Student: Which surface of the target does this nanobody cover?

Tutor: The target is a CHAP domain-containing protein from Clostridium botulinum. The binder covers a largely hydrophobic patch of strands and a neighbouring loop bearing a glutamate and a phenylalanine. All structures and outcomes here are computed predictions about the interface, not measurements.

Student: The target sequence is: MNKRRGLIQYRNGENEKPKVDDLLVFTDTEFGHVVIVTEVGDDYIEVIQQNMGSSSRDKFTLKYKNKKYFIGGKRSPAGWLRKANYN

The starting binder is: QVQLQESGGGLVQAGGSLRLSCTASGRTFSILAMGWFRQAPGKEREFVATVIWNFGNTDYADSVKGRFTISRDNAKNTVYLQMNSLKPEDTAVYYCAARDVYDYSPNREEFYWGQGTQVTVSS

Here is the predicted structure of the unmutated complex.
């Protein structure tokens, strides 16, 4: 269910398509790792990561199968977070 | 903007158990992960355990695996560290830490930190 943090959680492999400005969450590090979606293509996702005043870009696969969206490639995020637009 | 308050430290005999709590207050809606570090006198602060808040994934330092369990209570913005089978080498100040989802740094410099709670394990 939704968290009270003002961010809506979507799990990788569910029916909500990632969008620009979503935060991809990777859980394979101690305190997590987050990158920002900058582009959503038909079969790819581009992201940007900020590191100490510089930035780097990366690219992930996007698959649509059985009405579900999967982000993958070298790493797979656990899911993504989106800012809630409620008052 | 986030304040962390630890509790539950104390003196315990080797082999005993202790449960630490850390409650977050303030602007907590963007916390990505919470966890624990510890620092013994004369040593560097070291990672102990973490939980990724929204997804529930946990991680532990090798030295505490099987003995310590981290858990969370989302309704109370609280994490717990259950410490079992305590050893004298677990003696340290234990610090609660939290990472914000907008903290893009590759290190701990932008973490929120509690003031620490002393755990002392006697022989």
């Amino acid at each position: 269910m939704n968290k009270r943090r003002g961010l809506i959680q979507y799990r990788n492999g569910e029916n909500e398509k990632p969008k620009v400005d979503d935060l991809l969450v990777f859980t394979d590090t101690e305190f997590g790792h987050v990158v920002i979606v900058t582009e959503v293509g038909d079969d790819y996702i581009e992201v940007i990561q900020q590191n100490m005043g510089s930035s780097s870009r990366d690219k992930f696969t996007l698959k649509y199968k059985n009405k579900k969206y999967f982000i993958g490639g070298k790493r797979s995020p656990a899911g993504w977070l989106r800012k809630a637009n409620y008052n | 903007q986030v304040q962390l308050q630890e509790s539950g430290g104390g003196l315990v005999q080797a082999g005993g158990s202790l449960r630490l709590s850390c409650t977050a207050s303030g602007r907590t809606f963007s916390i990505l992960a919470m966890g624990w570090f510890r620092q013994a006198p004369g040593k560097e602060r070291e990672f102990v355990a973490t939980v990724i808040w929204n997804f529930g994934n946990t991680d532990y330092a090798d030295s505490v695996k099987g003995r310590f369990t981290i858990s969370r209570d989302n309704a109370k913005n609280t994490v717990y560290l259950q410490m079992n089978s305590l050893k004298p080498e677990d003696t340290a100040v234990y610090y609660c830490a939290a990472r914000d989802v907008y903290d893009y740094s590759p290190n701990r410099e932008e973490f929120y930190w509690g003031q620490g709670t002393q755990v002392t394990v006697s022989s």

Numbering runs sequentially along each chain, without an antibody scheme. Binder Thr50 and Arg99 touch target Phe31 and hydrogen-bond to the backbones of target Glu30 and Gly32, respectively. How would you rate Thr50Glu with Arg99Lys: helpful, harmful or neutral?

Tutor: Helpful, by prediction, so this mutant becomes the template, the best design so far, on which further substitutions are made. Glu50 bonds to the target's Phe31 backbone, and Lys99 keeps arginine's contacts. Binder Phe55 gains a backbone hydrogen bond with target Arg11, and binder Asp59 no longer sits near target Glu30, perhaps easing repulsion.

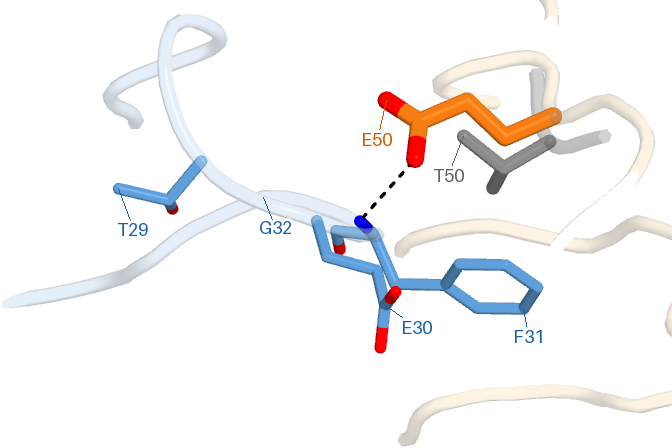
Thr50Glu, with the old side chain gray, the new one orange, and target residues including Glu30 and Phe31 blue. The close-ups each come from a single predicted structure, whose polar contacts are dashed; only those that persist from model to model count as bonds in the text.

Student: Binder Phe29 grazes target Arg5, Leu32 meets target Val25 and Val34, Tyr104 target Ile36 and Gln50, and Phe111 target Phe31. With Phe29Trp, Leu32Arg, Tyr104Trp and Phe111Gly, should we expect improvement?

Tutor: No, expect a steep decline. No reliable binding arrangement emerges. Placing a charge against valines and deleting an aromatic ring are both plausible causes.

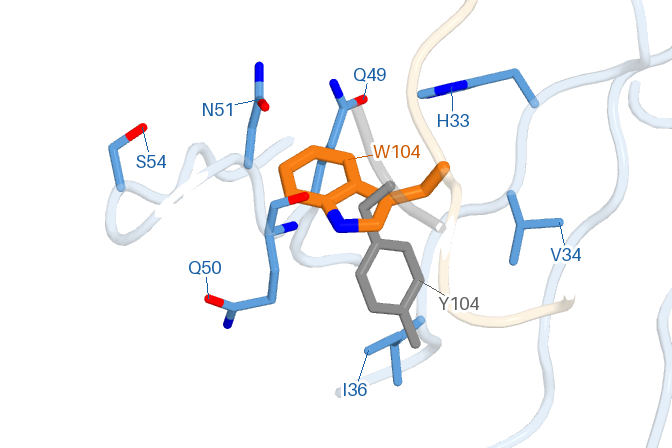
Tyr104Trp near target Ile36 and Gln50, overlaid on the template's pose.

Student: Binder Phe29 and Met34 only brush the target. How do Phe29Ser and Met34Leu change affinity?

Tutor: They lower predicted affinity sharply, leaving the binder's placement uncertain. Such faint contacts don't explain that.

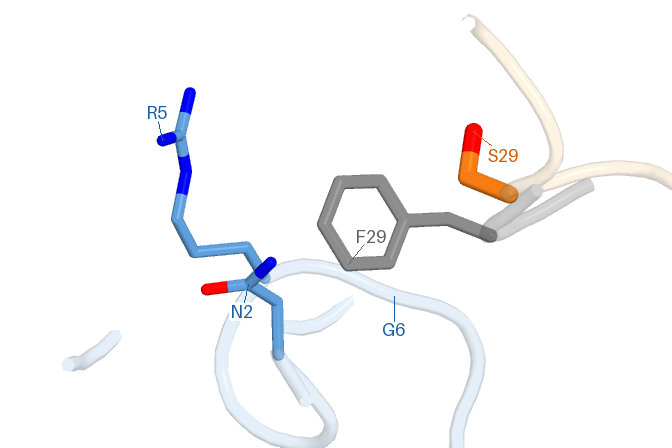
Phe29Ser near target Arg5 and Gly6, overlaid on the template's pose.

Student: Binder Ile52 touches target Thr27 and Phe31, Tyr102 touches target Leu23, and Leu32 and Tyr104 cover the strands. Would Leu32Val, Ile52Arg, Tyr102Trp and Tyr104Arg make binding worse or better?

Tutor: Far worse, in the prediction, with no settled pose. Two arginines may be costly to bury on these mostly nonpolar surfaces.

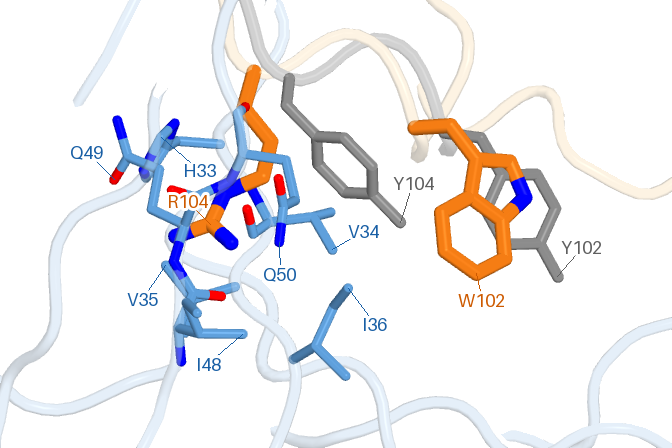
Tyr104Arg and Tyr102Trp near target Val34 and Ile36, overlaid on the template's pose.

Student: Binder Asn54 and Phe55 share target Gln9 and Leu81, and Phe55 also covers target Val25, Ala78 and Gly79. Would Asn54Val and Phe55Leu, alongside Phe29Leu and Tyr102Lys, mature affinity?

Tutor: No, modelled affinity erodes badly, and the docking is unclear. Losing aromatic packing at binder positions 55 and 102 could contribute.

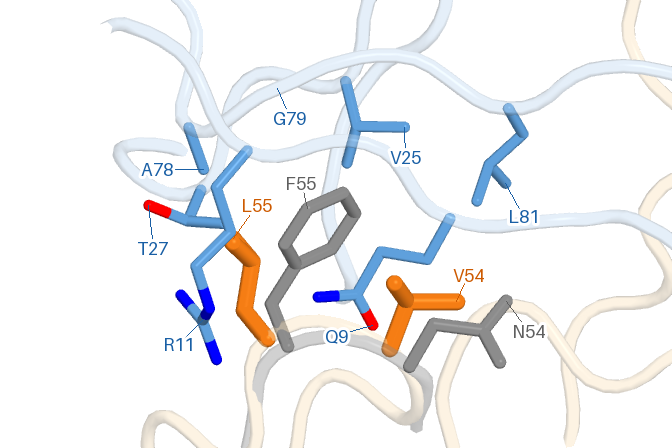
Phe55Leu and Asn54Val near target Gln9 and Leu81, overlaid on the template's pose.

Student: What do Asn54Ser and Tyr102Ser do to affinity, given the old contacts with target Leu81 and Leu23, respectively?

Tutor: They are predicted to reduce it greatly, with no dependable pose. Serines may be too small and polar to cover those leucines.

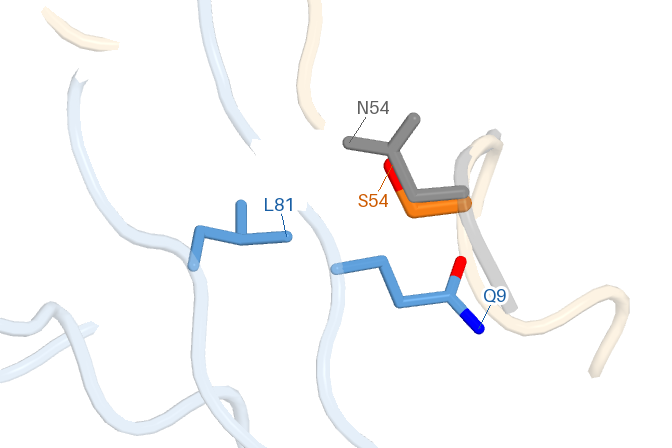
Asn54Ser beside target Gln9 and Leu81.

Student: Back at the pair resting on target Gln9 and Leu81, does Asn54Val with Phe55Glu help, hurt or do neither?

Tutor: It hurts predicted binding severely, and the binder finds no clear seat. A carboxylate probably suits the ring's hydrophobic site poorly, though Val54 may share the blame.

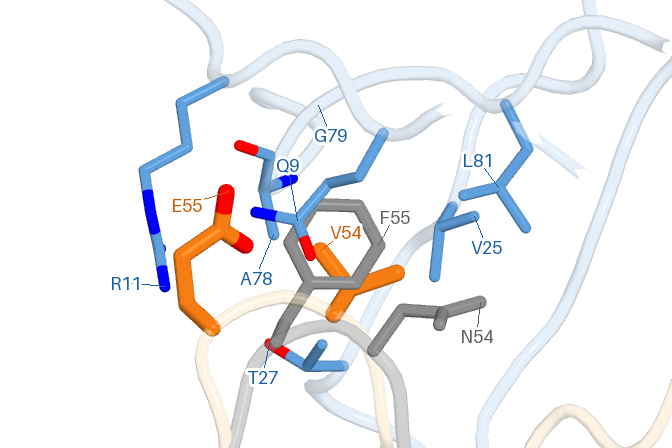
Phe55Glu and Asn54Val near target Val25 and Leu81, overlaid on the template's pose.

Student: Binder Ile52 lies against target Thr27 and Phe31, and Tyr102 against target Leu23. Should Ile52Met with Tyr102Ala improve things?

Tutor: No, expect a large decline. The methionine keeps target Thr27 but trades Phe31 for Gly32, and Ala102 makes no lasting contact. Elsewhere the binder gains contacts with target Val34 but loses packing on Leu7 and Ile36, apparently a poor exchange.

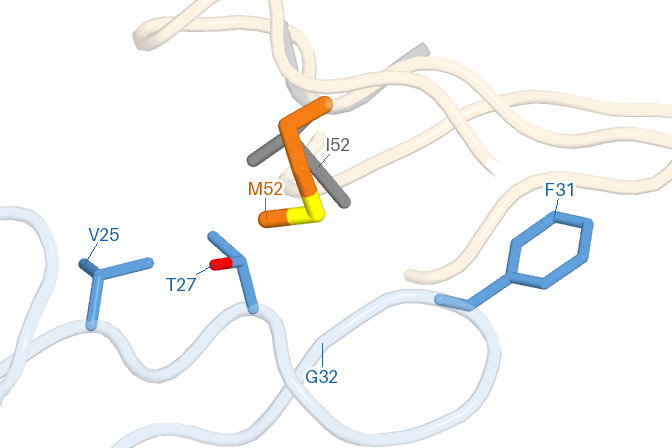
Ile52Met among target Thr27, Phe31 and Gly32.

Student: How does affinity respond to Ile52Thr at that same site, plus Tyr104Gln, replacing the ring on target Ile36 and Gln50?

Tutor: Computed affinity falls a long way. Thr52 holds target Thr27 but loses Phe31, and Gln104 merely skims the surface. Both positions seem to need more nonpolar bulk.

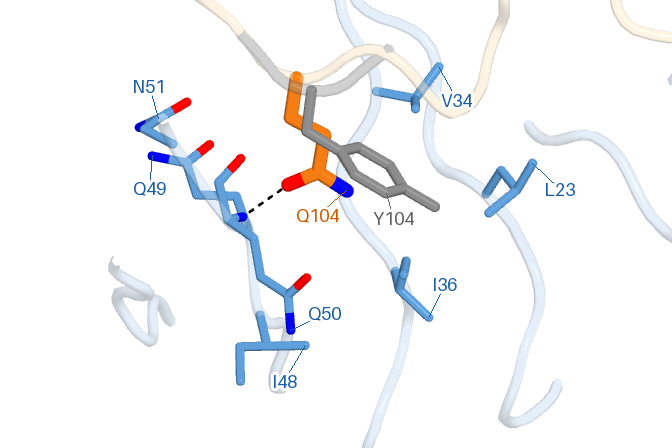
Tyr104Gln near target Val34, Ile36 and Gln50.

Student: Suppose the rings on target Ile36 and Phe31 give way to other hydrophobes. Would Tyr104Val with Phe111Leu bind worse or better?

Tutor: Much worse, as modelled. Leu111 still reaches target Phe31, but Val104 hardly reaches the strands, suggesting that size matters there as well as hydrophobicity.

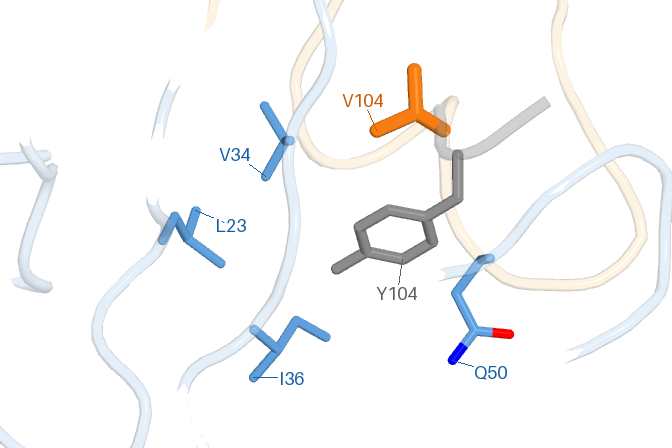
Tyr104Val near target Val34 and Gln50.

Student: Binder Phe29 brushes target Arg5, while Phe55 covers the patch around target Ala78. Would Phe29Asp with Phe55Ile count as affinity maturation?

Tutor: No, predicted affinity erodes heavily. Losing the flat ring at 55 may matter, but without a trustworthy pose the cause stays open.

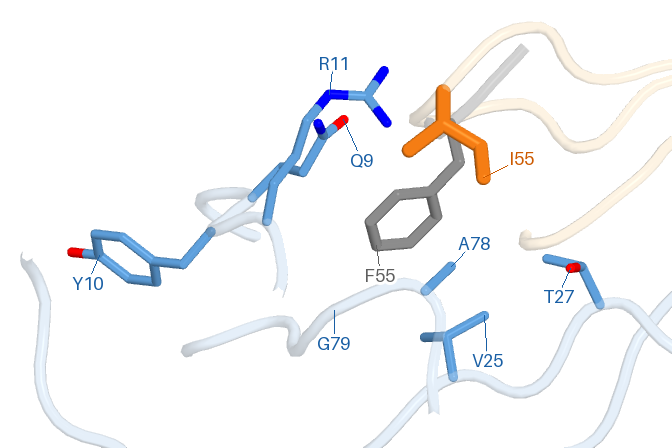
Phe55Ile near target Val25 and Ala78, overlaid on the template's pose.

Student: Binder Ala33 touches target Phe31, Tyr102 touches target Leu23, and Phe29 and Ser105 make glancing contacts. What do Phe29Tyr, Ala33Leu, Tyr102Phe and Ser105Leu do to affinity?

Tutor: They greatly reduce it in the prediction, and the binder docks differently. Tyr29 moves to target His33, Leu33 to target Arg5, Phe102 to target Glu30, and Leu105 to target Val25. Perhaps Leu33 leaves too little room for the target's Phe31.

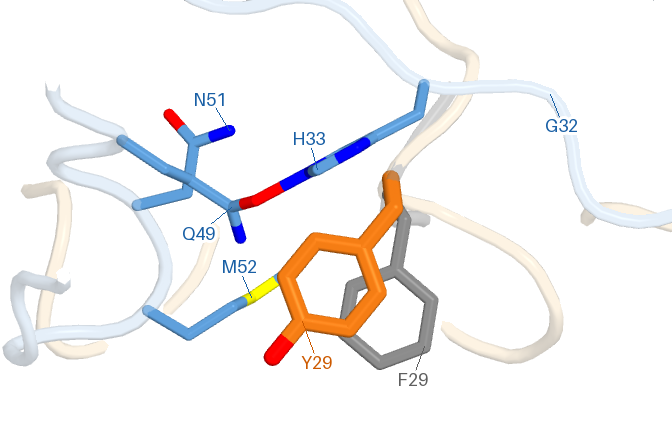
Phe29Tyr near target His33 and Asn51, with the template overlaid on the mutant's pose.

Student: How would you rate Phe29Met at the interface's edge, with Tyr104Thr over target Ile36 and Gln50?

Tutor: Very harmful, by prediction, with no convincing placement. Threonine, like valine, is probably too short to replace that ring.

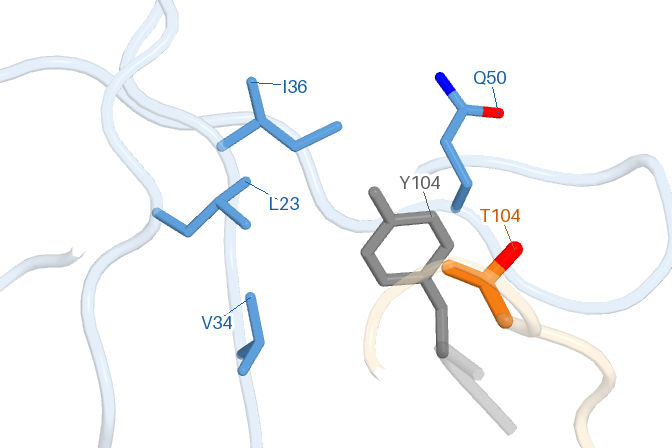
Tyr104Thr near target Ile36 and Gln50, overlaid on the template's pose.

Student: Binder Ile52 and Asn57 both touch target Thr27, beside the patch under Phe55. If we introduce Phe29Asn, Ile52Tyr, Phe55Asn and Asn57Thr, should the binder improve?

Tutor: No, expect a major decline and an unresolved pose. Tyr52 might crowd the target loop while Asn55 leaves hydrophobic surface uncovered.

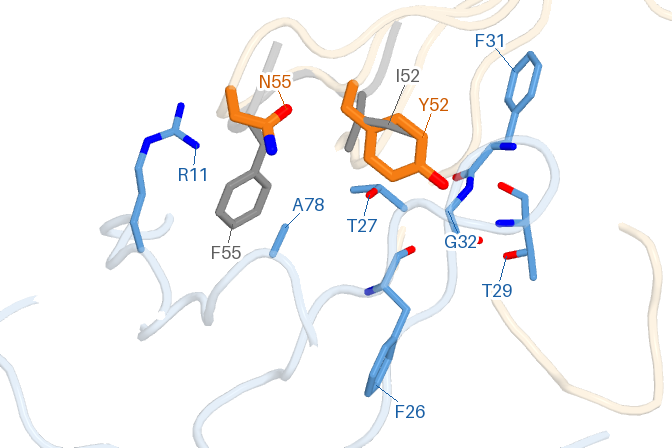
Phe55Asn and Ile52Tyr near target Thr27 and Phe31, overlaid on the template's pose.

Student: Binder Leu32 rests on target Val25, Gly32 and Val34, and Ala97 on target Phe31. How do Leu32Pro and Ala97Gly change affinity?

Tutor: They are expected to lower it drastically, and no firm pose appears. Both remove packing atoms, and proline may also distort CDR1, the first binding loop.

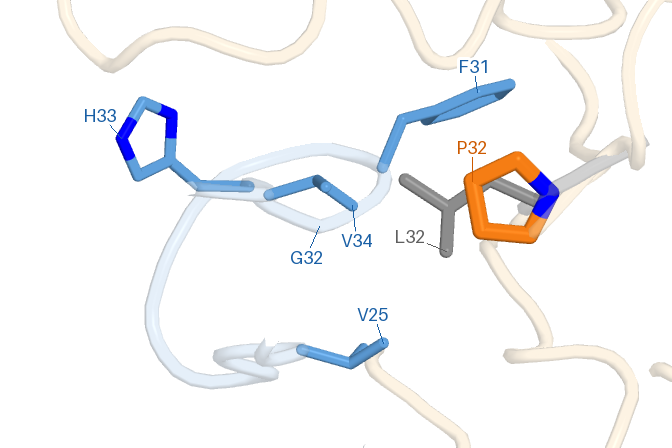
Leu32Pro near target Val25 and Val34, overlaid on the template's pose.

Student: Binder Glu50 bonds to the target's Phe31 backbone, and Phe55 reaches target Gly79 and Leu81. Would Glu50Thr with Phe55Ile make binding worse or better?

Tutor: Worse, as computed. Thr50 returns to the target's Glu30 backbone. Ile55 keeps target Gln9, Val25 and Ala78 but misses Gly79 and Leu81, and binder Tyr102 leaves target Leu23. Reduced coverage is a likely cause, though neither substitution is isolated.

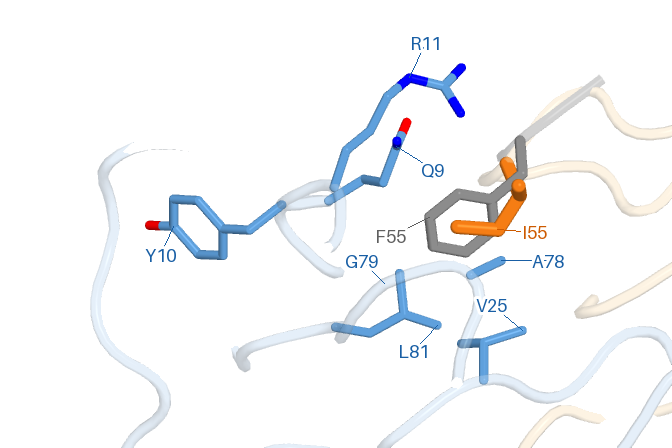
Phe55Ile near target Gln9, Ala78 and Leu81.

Student: Binder Asn57 meets target Thr27, Tyr104 meets target Ile36 and Gln50, and Phe29 and Ala98 scarcely make contact. Would Phe29Glu, Asn57His, Ala98Leu and Tyr104Phe mature affinity?

Tutor: Yes, predicted affinity improves, and this mutant becomes the template. His57 hydrogen-bonds to the target's Thr27 backbone, and Phe104 adds target Val34 to tyrosine's contacts. Glu29 and Leu98 stay marginal, and Phe55 loses its bond with target Arg11. A ring without the hydroxyl may suit the hydrophobic strands, but the gain belongs to the whole set.

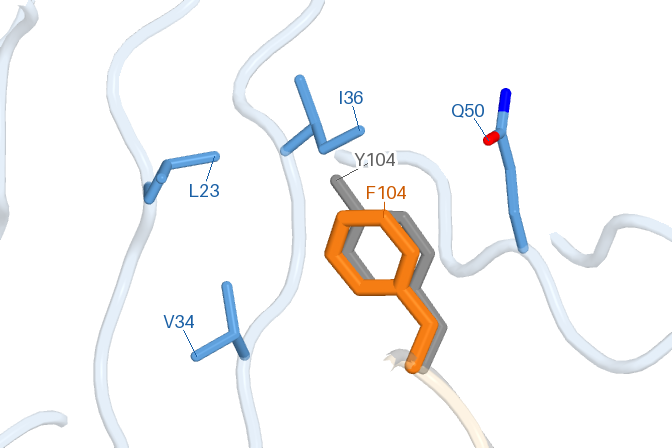
Tyr104Phe among target Val34, Ile36 and Gln50.

Student: Binder Asn54 now touches target Gln9 and Leu81, with a backbone hydrogen bond to Gln9, and Pro106 leans on target Asn51. What do Asn54Leu and Pro106Gly do to affinity?

Tutor: They raise modelled affinity, and both join the template. Leu54 keeps the bond and packing with target Gln9 but loses Leu81, while Gly106 only grazes target Asn51. These contacts don't explain the gain.

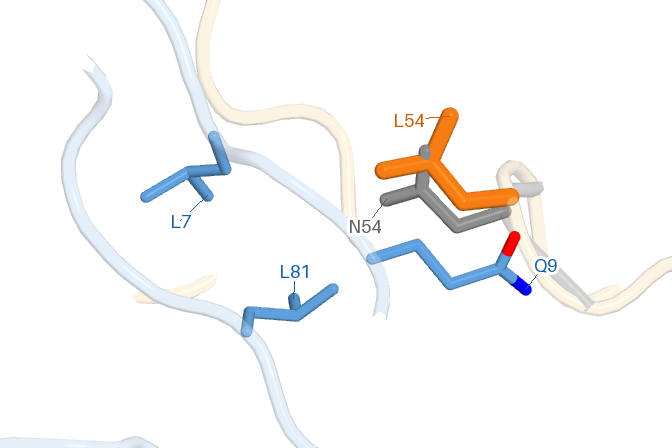
Asn54Leu near target Leu7, Gln9 and Leu81.

Student: Binder Lys99 touches target Phe31 and bonds to the Gly32 backbone, while Phe104 covers target Val34, Ile36 and Gln50. Do the reversions Lys99Arg and Phe104Tyr help, hurt or do neither?

Tutor: They hurt predicted binding badly. The pose shifts, Arg99 loses the hydrogen bond, and Tyr104 loses target Gln50. Binder Leu32 and Leu54 also slip off target Val25 and Gln9, respectively. Both restored residues fit in the starting design, so their effect seems to depend on the surrounding substitutions.

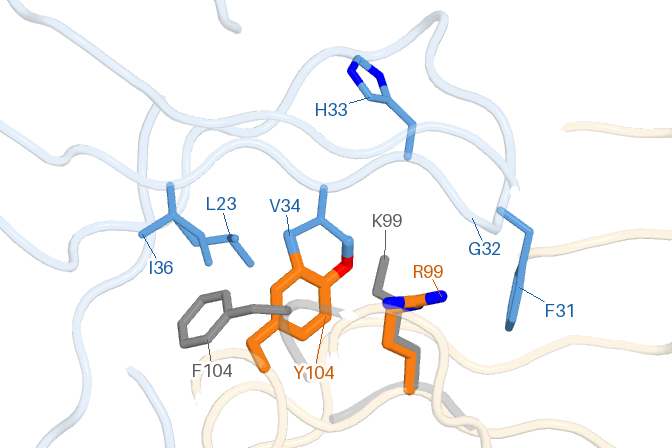
Phe104Tyr and Lys99Arg near target Phe31 and Val34, with the template overlaid on the mutant's pose.

Student: Which design is best overall?

Tutor: The template carrying Phe29Glu, Thr50Glu, Asn54Leu, Asn57His, Ala98Leu, Arg99Lys, Tyr104Phe and Pro106Gly, predicted to be far better than the start. In its confidently modelled interface, binder Glu29 rests on target Arg5, and binder Arg108 forms a salt bridge with target Glu30.

Its sequence is: QVQLQESGGGLVQAGGSLRLSCTASGRTESILAMGWFRQAPGKEREFVAEVIWLFGHTDYADSVKGRFTISRDNAKNTVYLQMNSLKPEDTAVYYCALKDVYDFSGNREEFYWGQGTQVTVSS

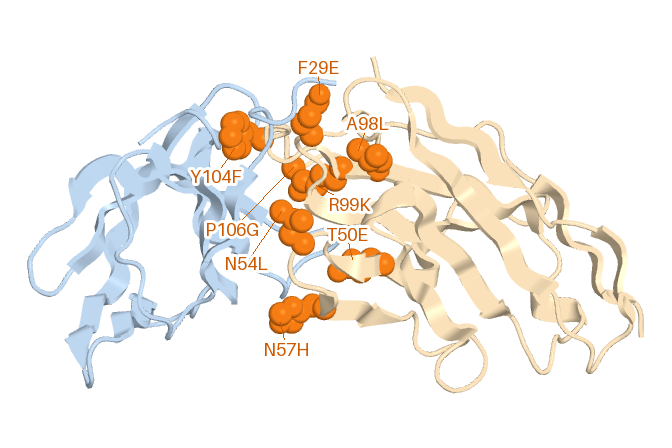
The final complex, with the target pale blue, the binder pale orange, and side chains that differ from the start as orange spheres.

Student: So what does this target want from a binder?

Tutor: The predictions favor a snug pocket around target Phe31, built from binder rings at 37, 47 and 111, small alanines at 33 and 97, and Ile52. Binder Glu50 and Lys99 hydrogen-bond to that loop's backbone.

On the strands, they favor broad hydrophobic coverage: binder Phe55 over target Val25, Ala78 and Leu81, Phe104 over target Val34 and Ile36, Leu32 between the target's valines, and Tyr102 on target Leu23.

They disfavor shrinking those side chains, making them charged, or crowding the pocket. Binder positions 29, 54, 57, 98 and 106 accept some changes. Every mutant combines substitutions, however, so the preference at any single position remains an inference.